A leucine on a β-strand, offering a binder both its backbone and its side chain, marked this site on the DUF4160 domain-containing protein from Alphaproteobacteria.

Target sequence: MPTVLTIRNIRVAIYTNDHPPPHVHALKGNQAEARFKLNCPEGPVELWDHEGFRLSELNEISAAITDHLGDICRKWREIHG

Starting nanobody (VHH): QVQLQESGGGLVQAGGSLRLSCTVSGRAGNFVVSGWFRQAAGKGREFVAAMNWYRGTTYHTDSVKGRFTISKDSAKNTMYLQMNSLKPEDTAVYYCAHSLFAEISTDESRYLNWGQGTQVTVSS

In silico complex, binder last:
């Protein structure tokens, strides 16, 4: 699973065994998981679902994905094609 | 941190108009859906209207359709609620809220950040 961002103890990754539409997983160990739809190439980054994250964490993750959206969308295409 | 600030409330006669504003400040987050809720004295908070910032879709609860219009100014990170033909029944504290979910929902639990509220009072 390629990691595309790390925010302290939160890892954002593209799952290689996943399907369209383009999306990423945010993981806080085994305590929390969220899926964010990318809407490549221009966004917006949308929260699909989550378990275990605080609101402030979700806002921060969304902003970080948005800041790197171009690179993340390119990596999604490279992996899933 | 994302912070929401409502303004534009006040006292108005029935049949009058008000325009509410909701300005987002702090670390720029991703605003997918923003909406307005209201709470009359002694009652629960109820959905009024919402919009998706990117798709341009809007939804208004039946009691305000044709009278209230939600809109935005993306350059100012500001959402508006234009309230026309106001009725005493519209008297409430109005709250703005935002969501990272794309789906517009009338369920307040889907809204992750909330403003402090602005009072609207409509006299007969």

Residues are numbered sequentially along each chain, not by an antibody scheme. All structures and effects on binding were computed, and none was tested experimentally.

That leucine, target Leu47, lay in a stretch running from Pro44 to His50, beside a helix bearing Leu55, Leu58 and Ser62. The nanobody's CDR1 and CDR3 met both strand and helix, while CDR2 reached target Pro44 and Glu46. Each mutant carried one new binder mutation and was compared with the reference, the best design up to that point.

## Leucine 100 to glutamine

Mutating leucine 100 to glutamine in CDR3 gave a far poorer predicted binder. Leu100 had made a backbone-to-backbone hydrogen bond with target Leu47 and nestled against Leu47, Leu58 and Ser62. The mutant could not be placed reliably. Glutamine keeps the same backbone, so the likely problem was a polar amide among the target's leucines.

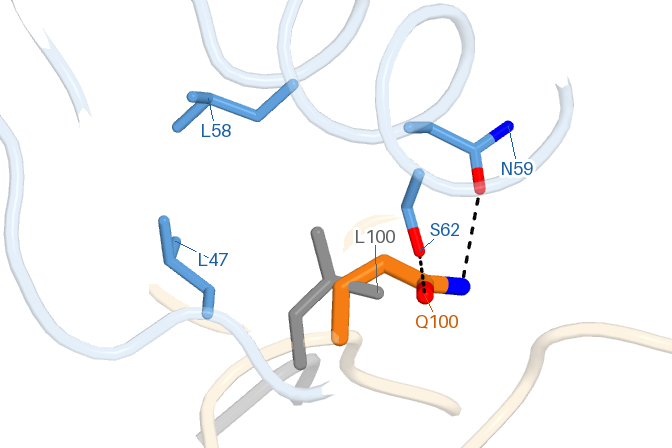
Leucine 100 to glutamine, with the old side chain gray, the new one orange, and target Leu47, Leu58, Asn59 and Ser62 blue. Here and below, any dashes link polar atoms that lie close in one sampled model; the text follows the consensus of the predictions, so the two can differ.

## Leucine 100 to isoleucine

The change of leucine 100 to isoleucine ranked lower, and its docking was uncertain. Isoleucine is also hydrophobic but branches next to the backbone, which suggested that shape mattered between target Leu47 and Leu58.

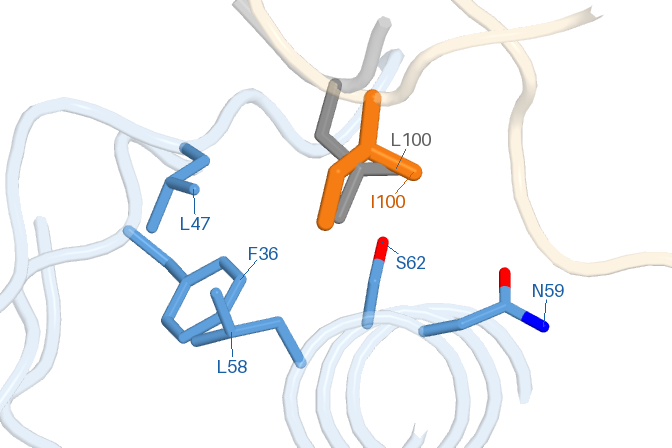
Leucine 100 to isoleucine, with target Phe36, Leu47, Leu58 and Ser62.

## Valine 32 to phenylalanine

In CDR1, valine 32 to phenylalanine was predicted to weaken binding greatly. Val32 had rested against target Glu46. No dependable complex emerged, perhaps because the ring needed more room than the strand allowed.

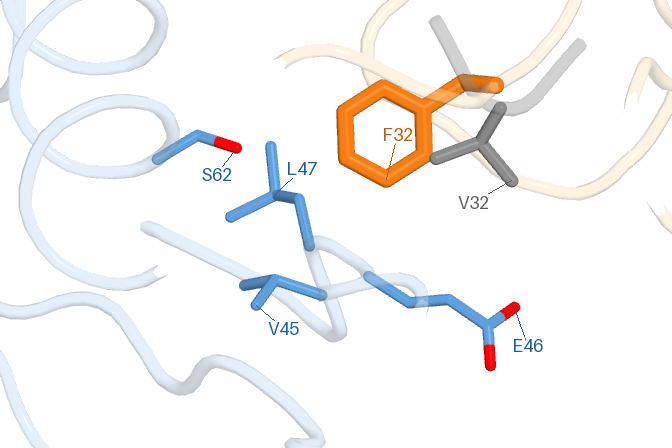
Valine 32 to phenylalanine, with target Val45, Glu46, Leu47 and Ser62.

## Asparagine 30 to glutamate

Changing asparagine 30 to glutamate in CDR1 made a poorer predicted binder. Asn30 had leaned on target Ser62 in the helix, whereas the mutant's placement was doubtful. A longer, negative side chain may have suited this surface badly, given the target's acidic Glu46 and Asp67.

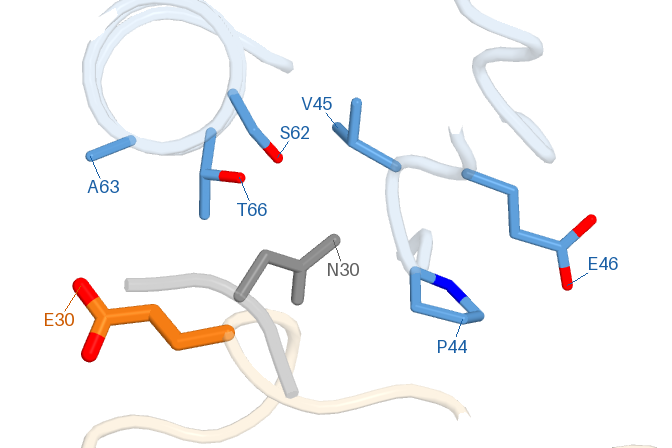
Asparagine 30 to glutamate, with target Val45, Glu46, Ser62 and Thr66.

## Asparagine 113 to valine

The CDR3 mutation of asparagine 113 to valine ranked about level with the reference and was not kept. Both side chains only grazed target Asn59, so this position probably contributed little to the interface.

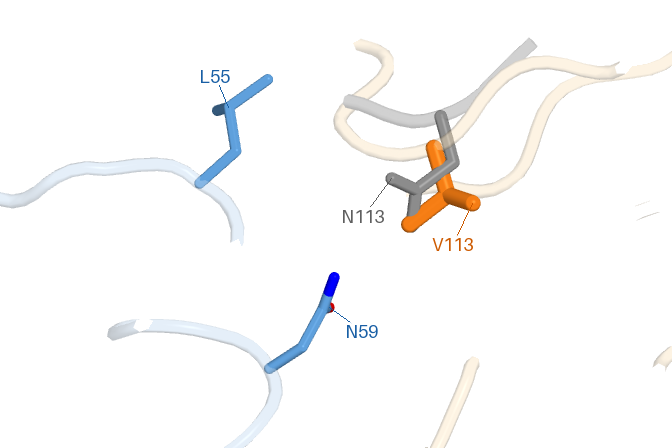
Asparagine 113 to valine, with target Leu55 and Asn59.

## Leucine 100 to arginine

Mutating leucine 100 to arginine ranked far lower. No trustworthy arrangement replaced leucine's fit against target Leu47, Leu58 and Ser62. Burying a long, charged side chain there would presumably be costly.

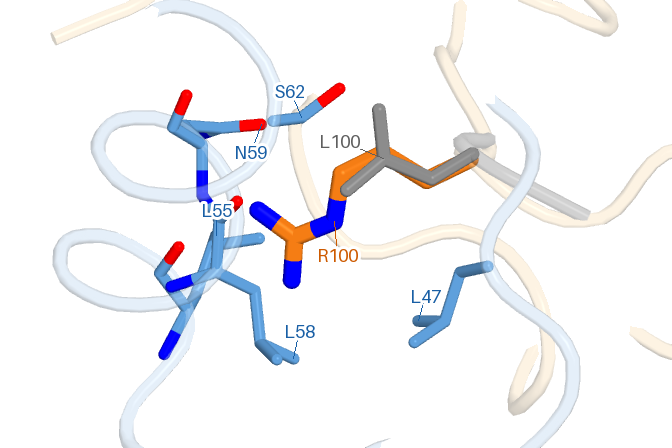
Leucine 100 to arginine, overlaid on the reference pose, with target Leu47, Leu55, Leu58 and Ser62.

## Leucine 100 to histidine

Leucine 100 to histidine produced a much poorer predicted binder, with no reliable binding mode. A flat, polar ring seemed an inadequate substitute for aliphatic packing between the target's strand and helix.

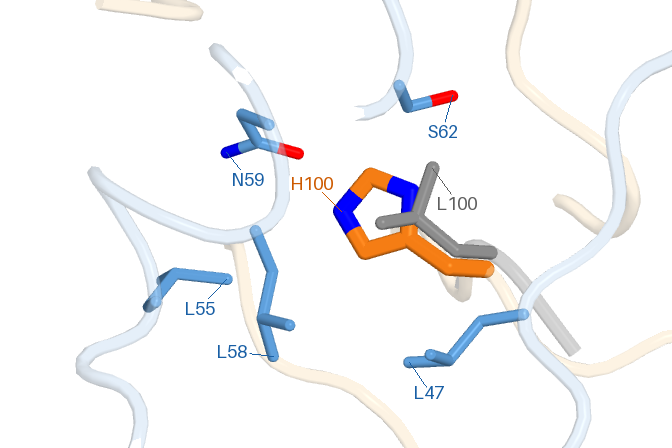
Leucine 100 to histidine, overlaid on the reference pose, with target Leu47, Leu55, Leu58 and Ser62.

## Phenylalanine 101 to valine

Changing phenylalanine 101 to valine in CDR3 was predicted to weaken binding sharply. The ring had lain against target Leu47. The mutant's contacts were uncertain, but valine may have been too short to cover that surface.

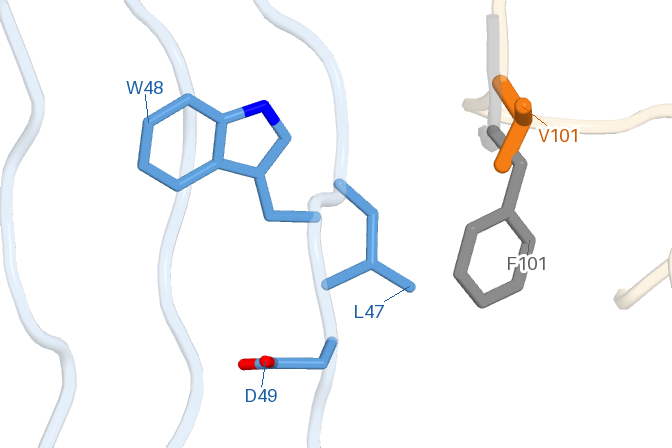
Phenylalanine 101 to valine, with target Leu47, Trp48 and Asp49.

## Arginine 27 to phenylalanine

Arginine 27 to phenylalanine, in CDR1, left the ranking essentially unchanged. Arg27 had touched target Ala63 and formed a salt bridge with Asp67. Phe27 found no lasting partner, while binder Asn30 gained a hydrogen bond to target Thr66. Either that bond compensated or the salt bridge mattered little. The starting design remained the reference.

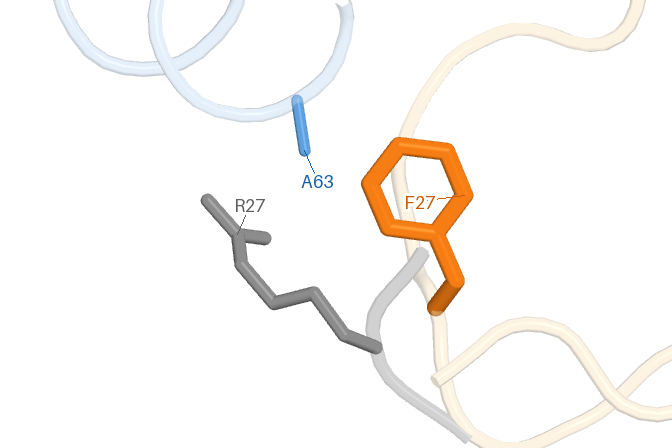
Arginine 27 to phenylalanine, with the old binder overlaid on the new pose beside target Ala63.

## Valine 32 to alanine

The mutation of valine 32 to alanine ranked lower and left the docking unsettled. Trimming the side chain probably removed packing against target Glu46. Together with the phenylalanine result, this pointed to a preference for intermediate size.

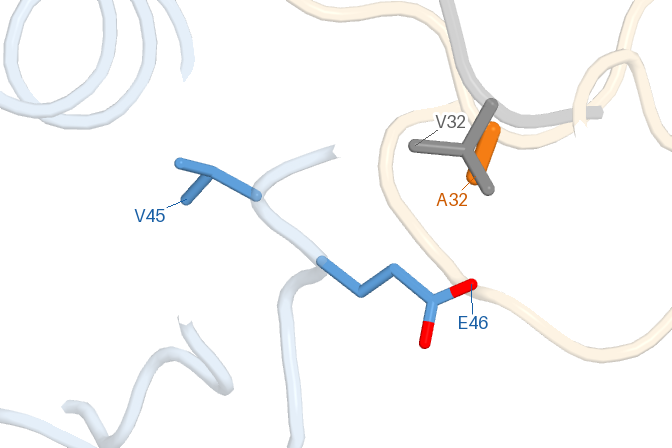
Valine 32 to alanine, with target Val45 and Glu46.

## Phenylalanine 101 to tyrosine

Changing phenylalanine 101 to tyrosine gave a better predicted binder, which became the reference. The ring still lay against target Leu47, and binder Asn30 picked up a contact with target Val45. The added hydroxyl had no evident hydrogen-bond partner on the target, so a small shift in seating was only a possible explanation.

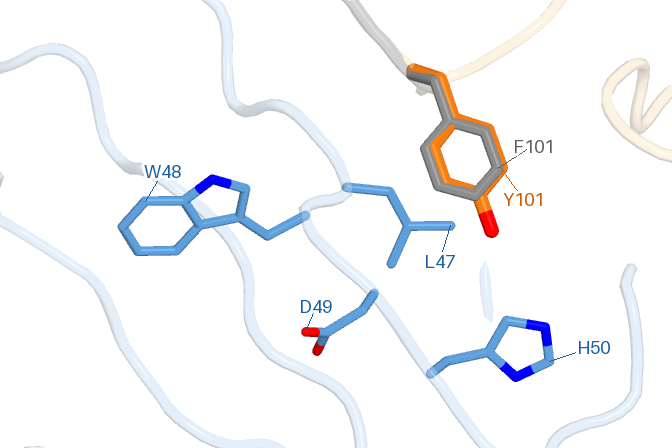
Phenylalanine 101 to tyrosine, with target Leu47, Trp48, Asp49 and His50.

## Alanine 102 to glycine

In CDR3, alanine 102 to glycine ranked higher and was carried forward with Tyr101. Ala102 had pressed against target Glu46, which glycine merely brushed. Binder Asn30 lost its contact with target Val45, and binder Arg55 no longer sat near the like charge of target Lys37. Less repulsion or greater backbone freedom may have outweighed the lost packing.

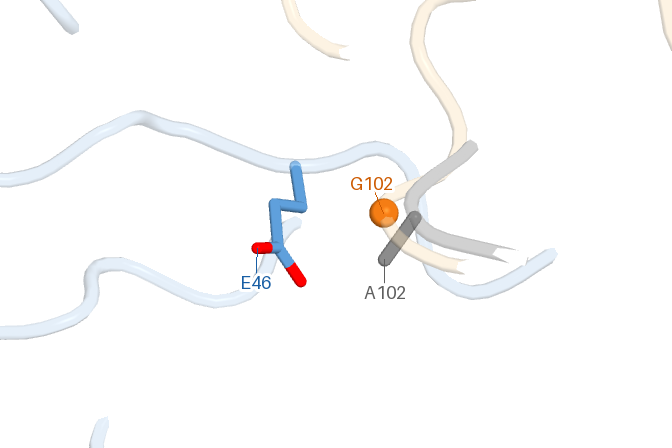
Alanine 102 to glycine, with target Glu46.

## Tyrosine 54 to arginine

Mutating tyrosine 54 to arginine in CDR2 was predicted to weaken binding. Arginine kept tyrosine's contact with target Pro44 and added a hydrogen bond to the backbone of target Gly43, so the contacts alone did not explain the decline. An aromatic face may simply have suited proline better.

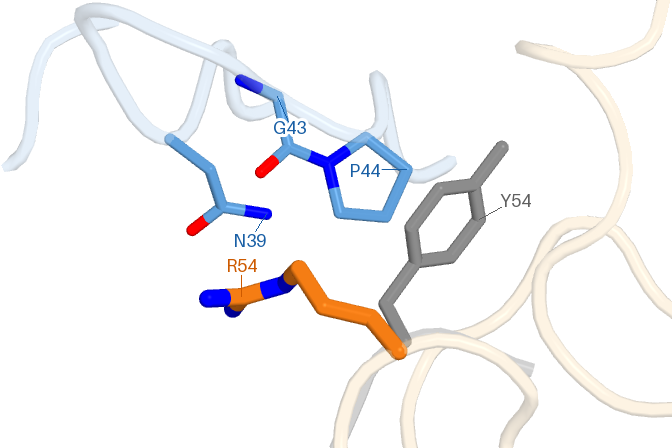
Tyrosine 54 to arginine, with target Asn39, Gly43 and Pro44.

## Tyrosine 101 to arginine

Tyrosine 101 to arginine ranked far lower. In the reference, Tyr101 lay against target Leu47 and Trp48, while the mutant had no convincing placement. Like the valine result, this suggested that the patch favored an aromatic ring.

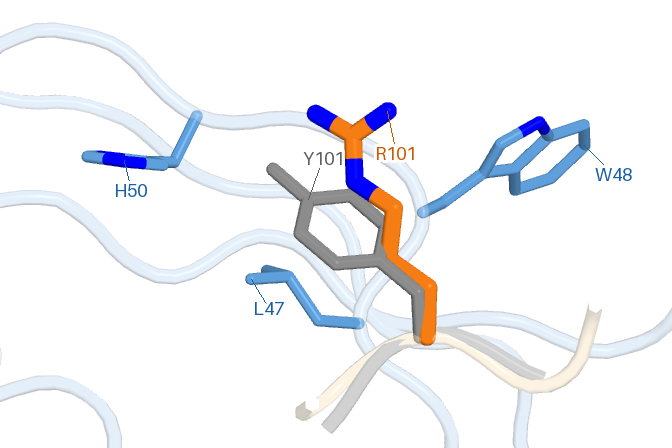
Tyrosine 101 to arginine, overlaid on the reference pose, with target Leu47, Trp48 and His50.

## Arginine 55 to phenylalanine

The CDR2 mutation of arginine 55 to phenylalanine yielded a poorer predicted binder. Arg55 had formed a salt bridge with target Glu46, which the uncharged ring scarcely reached. Losing that charge pair was the likely cost.

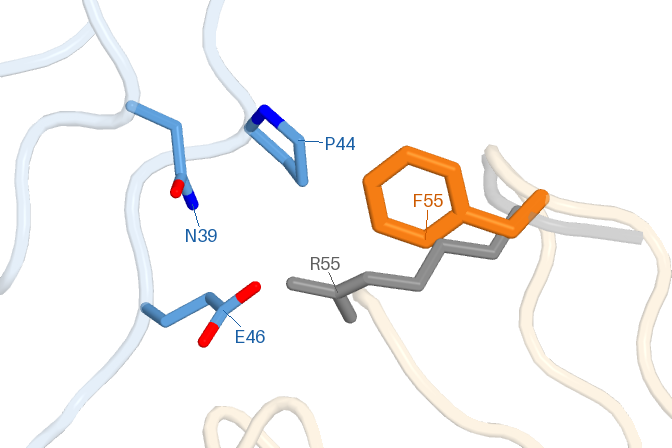
Arginine 55 to phenylalanine, with target Asn39, Pro44 and Glu46.

## Serine 34 to alanine

Changing serine 34 to alanine in CDR1 was predicted to strengthen binding, and the mutation was kept. Neither residue made a persistent contact with the target, leaving the gain unexplained. An effect on packing within the nanobody was one possibility.

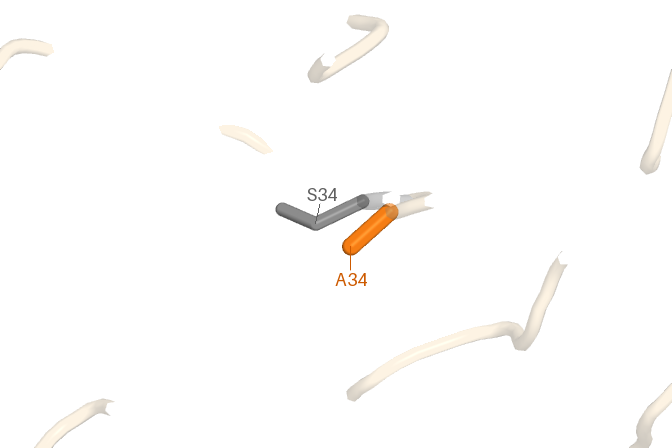
Serine 34 to alanine, with no target residue near enough to be drawn.

## The resulting design

The best design combined phenylalanine 101 to tyrosine, alanine 102 to glycine and serine 34 to alanine. It ranked far higher than the start, although its modeled interface was only moderately certain.

Final sequence: QVQLQESGGGLVQAGGSLRLSCTVSGRAGNFVVAGWFRQAAGKGREFVAAMNWYRGTTYHTDSVKGRFTISKDSAKNTMYLQMNSLKPEDTAVYYCAHSLYGEISTDESRYLNWGQGTQVTVSS

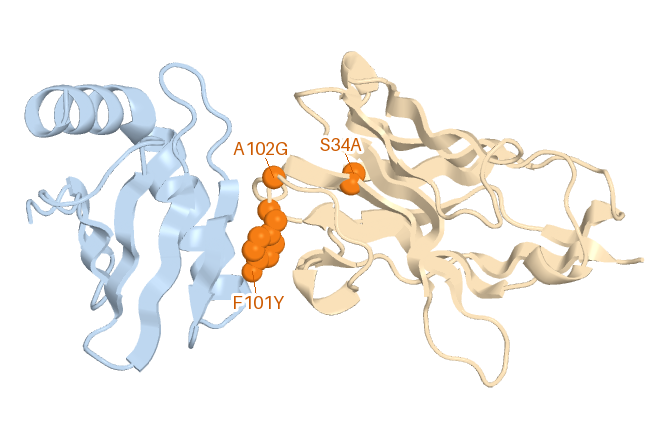
The whole final complex, with the target pale blue, the binder pale orange, and side chains that differ from the start as orange spheres.

## What the target favored

The predictions favored a binder centered on target Leu47. Binder Leu100 paired with its backbone and packed between strand and helix, while an aromatic residue at 101, preferably tyrosine, lay against it.

Around that core, the models preferred medium-sized Val32 against target Pro44 and Glu46, aromatic Tyr54 on target Pro44, and positive Arg55 opposite target Glu46. Neutral Asn30 ended up hydrogen-bonded to target Ser62. Binder Leu112 covered target Leu55 but was never varied. Glycine at 102 and alanine at 34 were favored despite little or no target contact, and positions 27 and 113 each tolerated the one substitution tried.

On the binder, the predictions argued against polar, charged or β-branched residues at 100, loss of the ring at 101 or 54, a much larger or smaller side chain at 32, glutamate at 30, and removal of the positive charge at 55.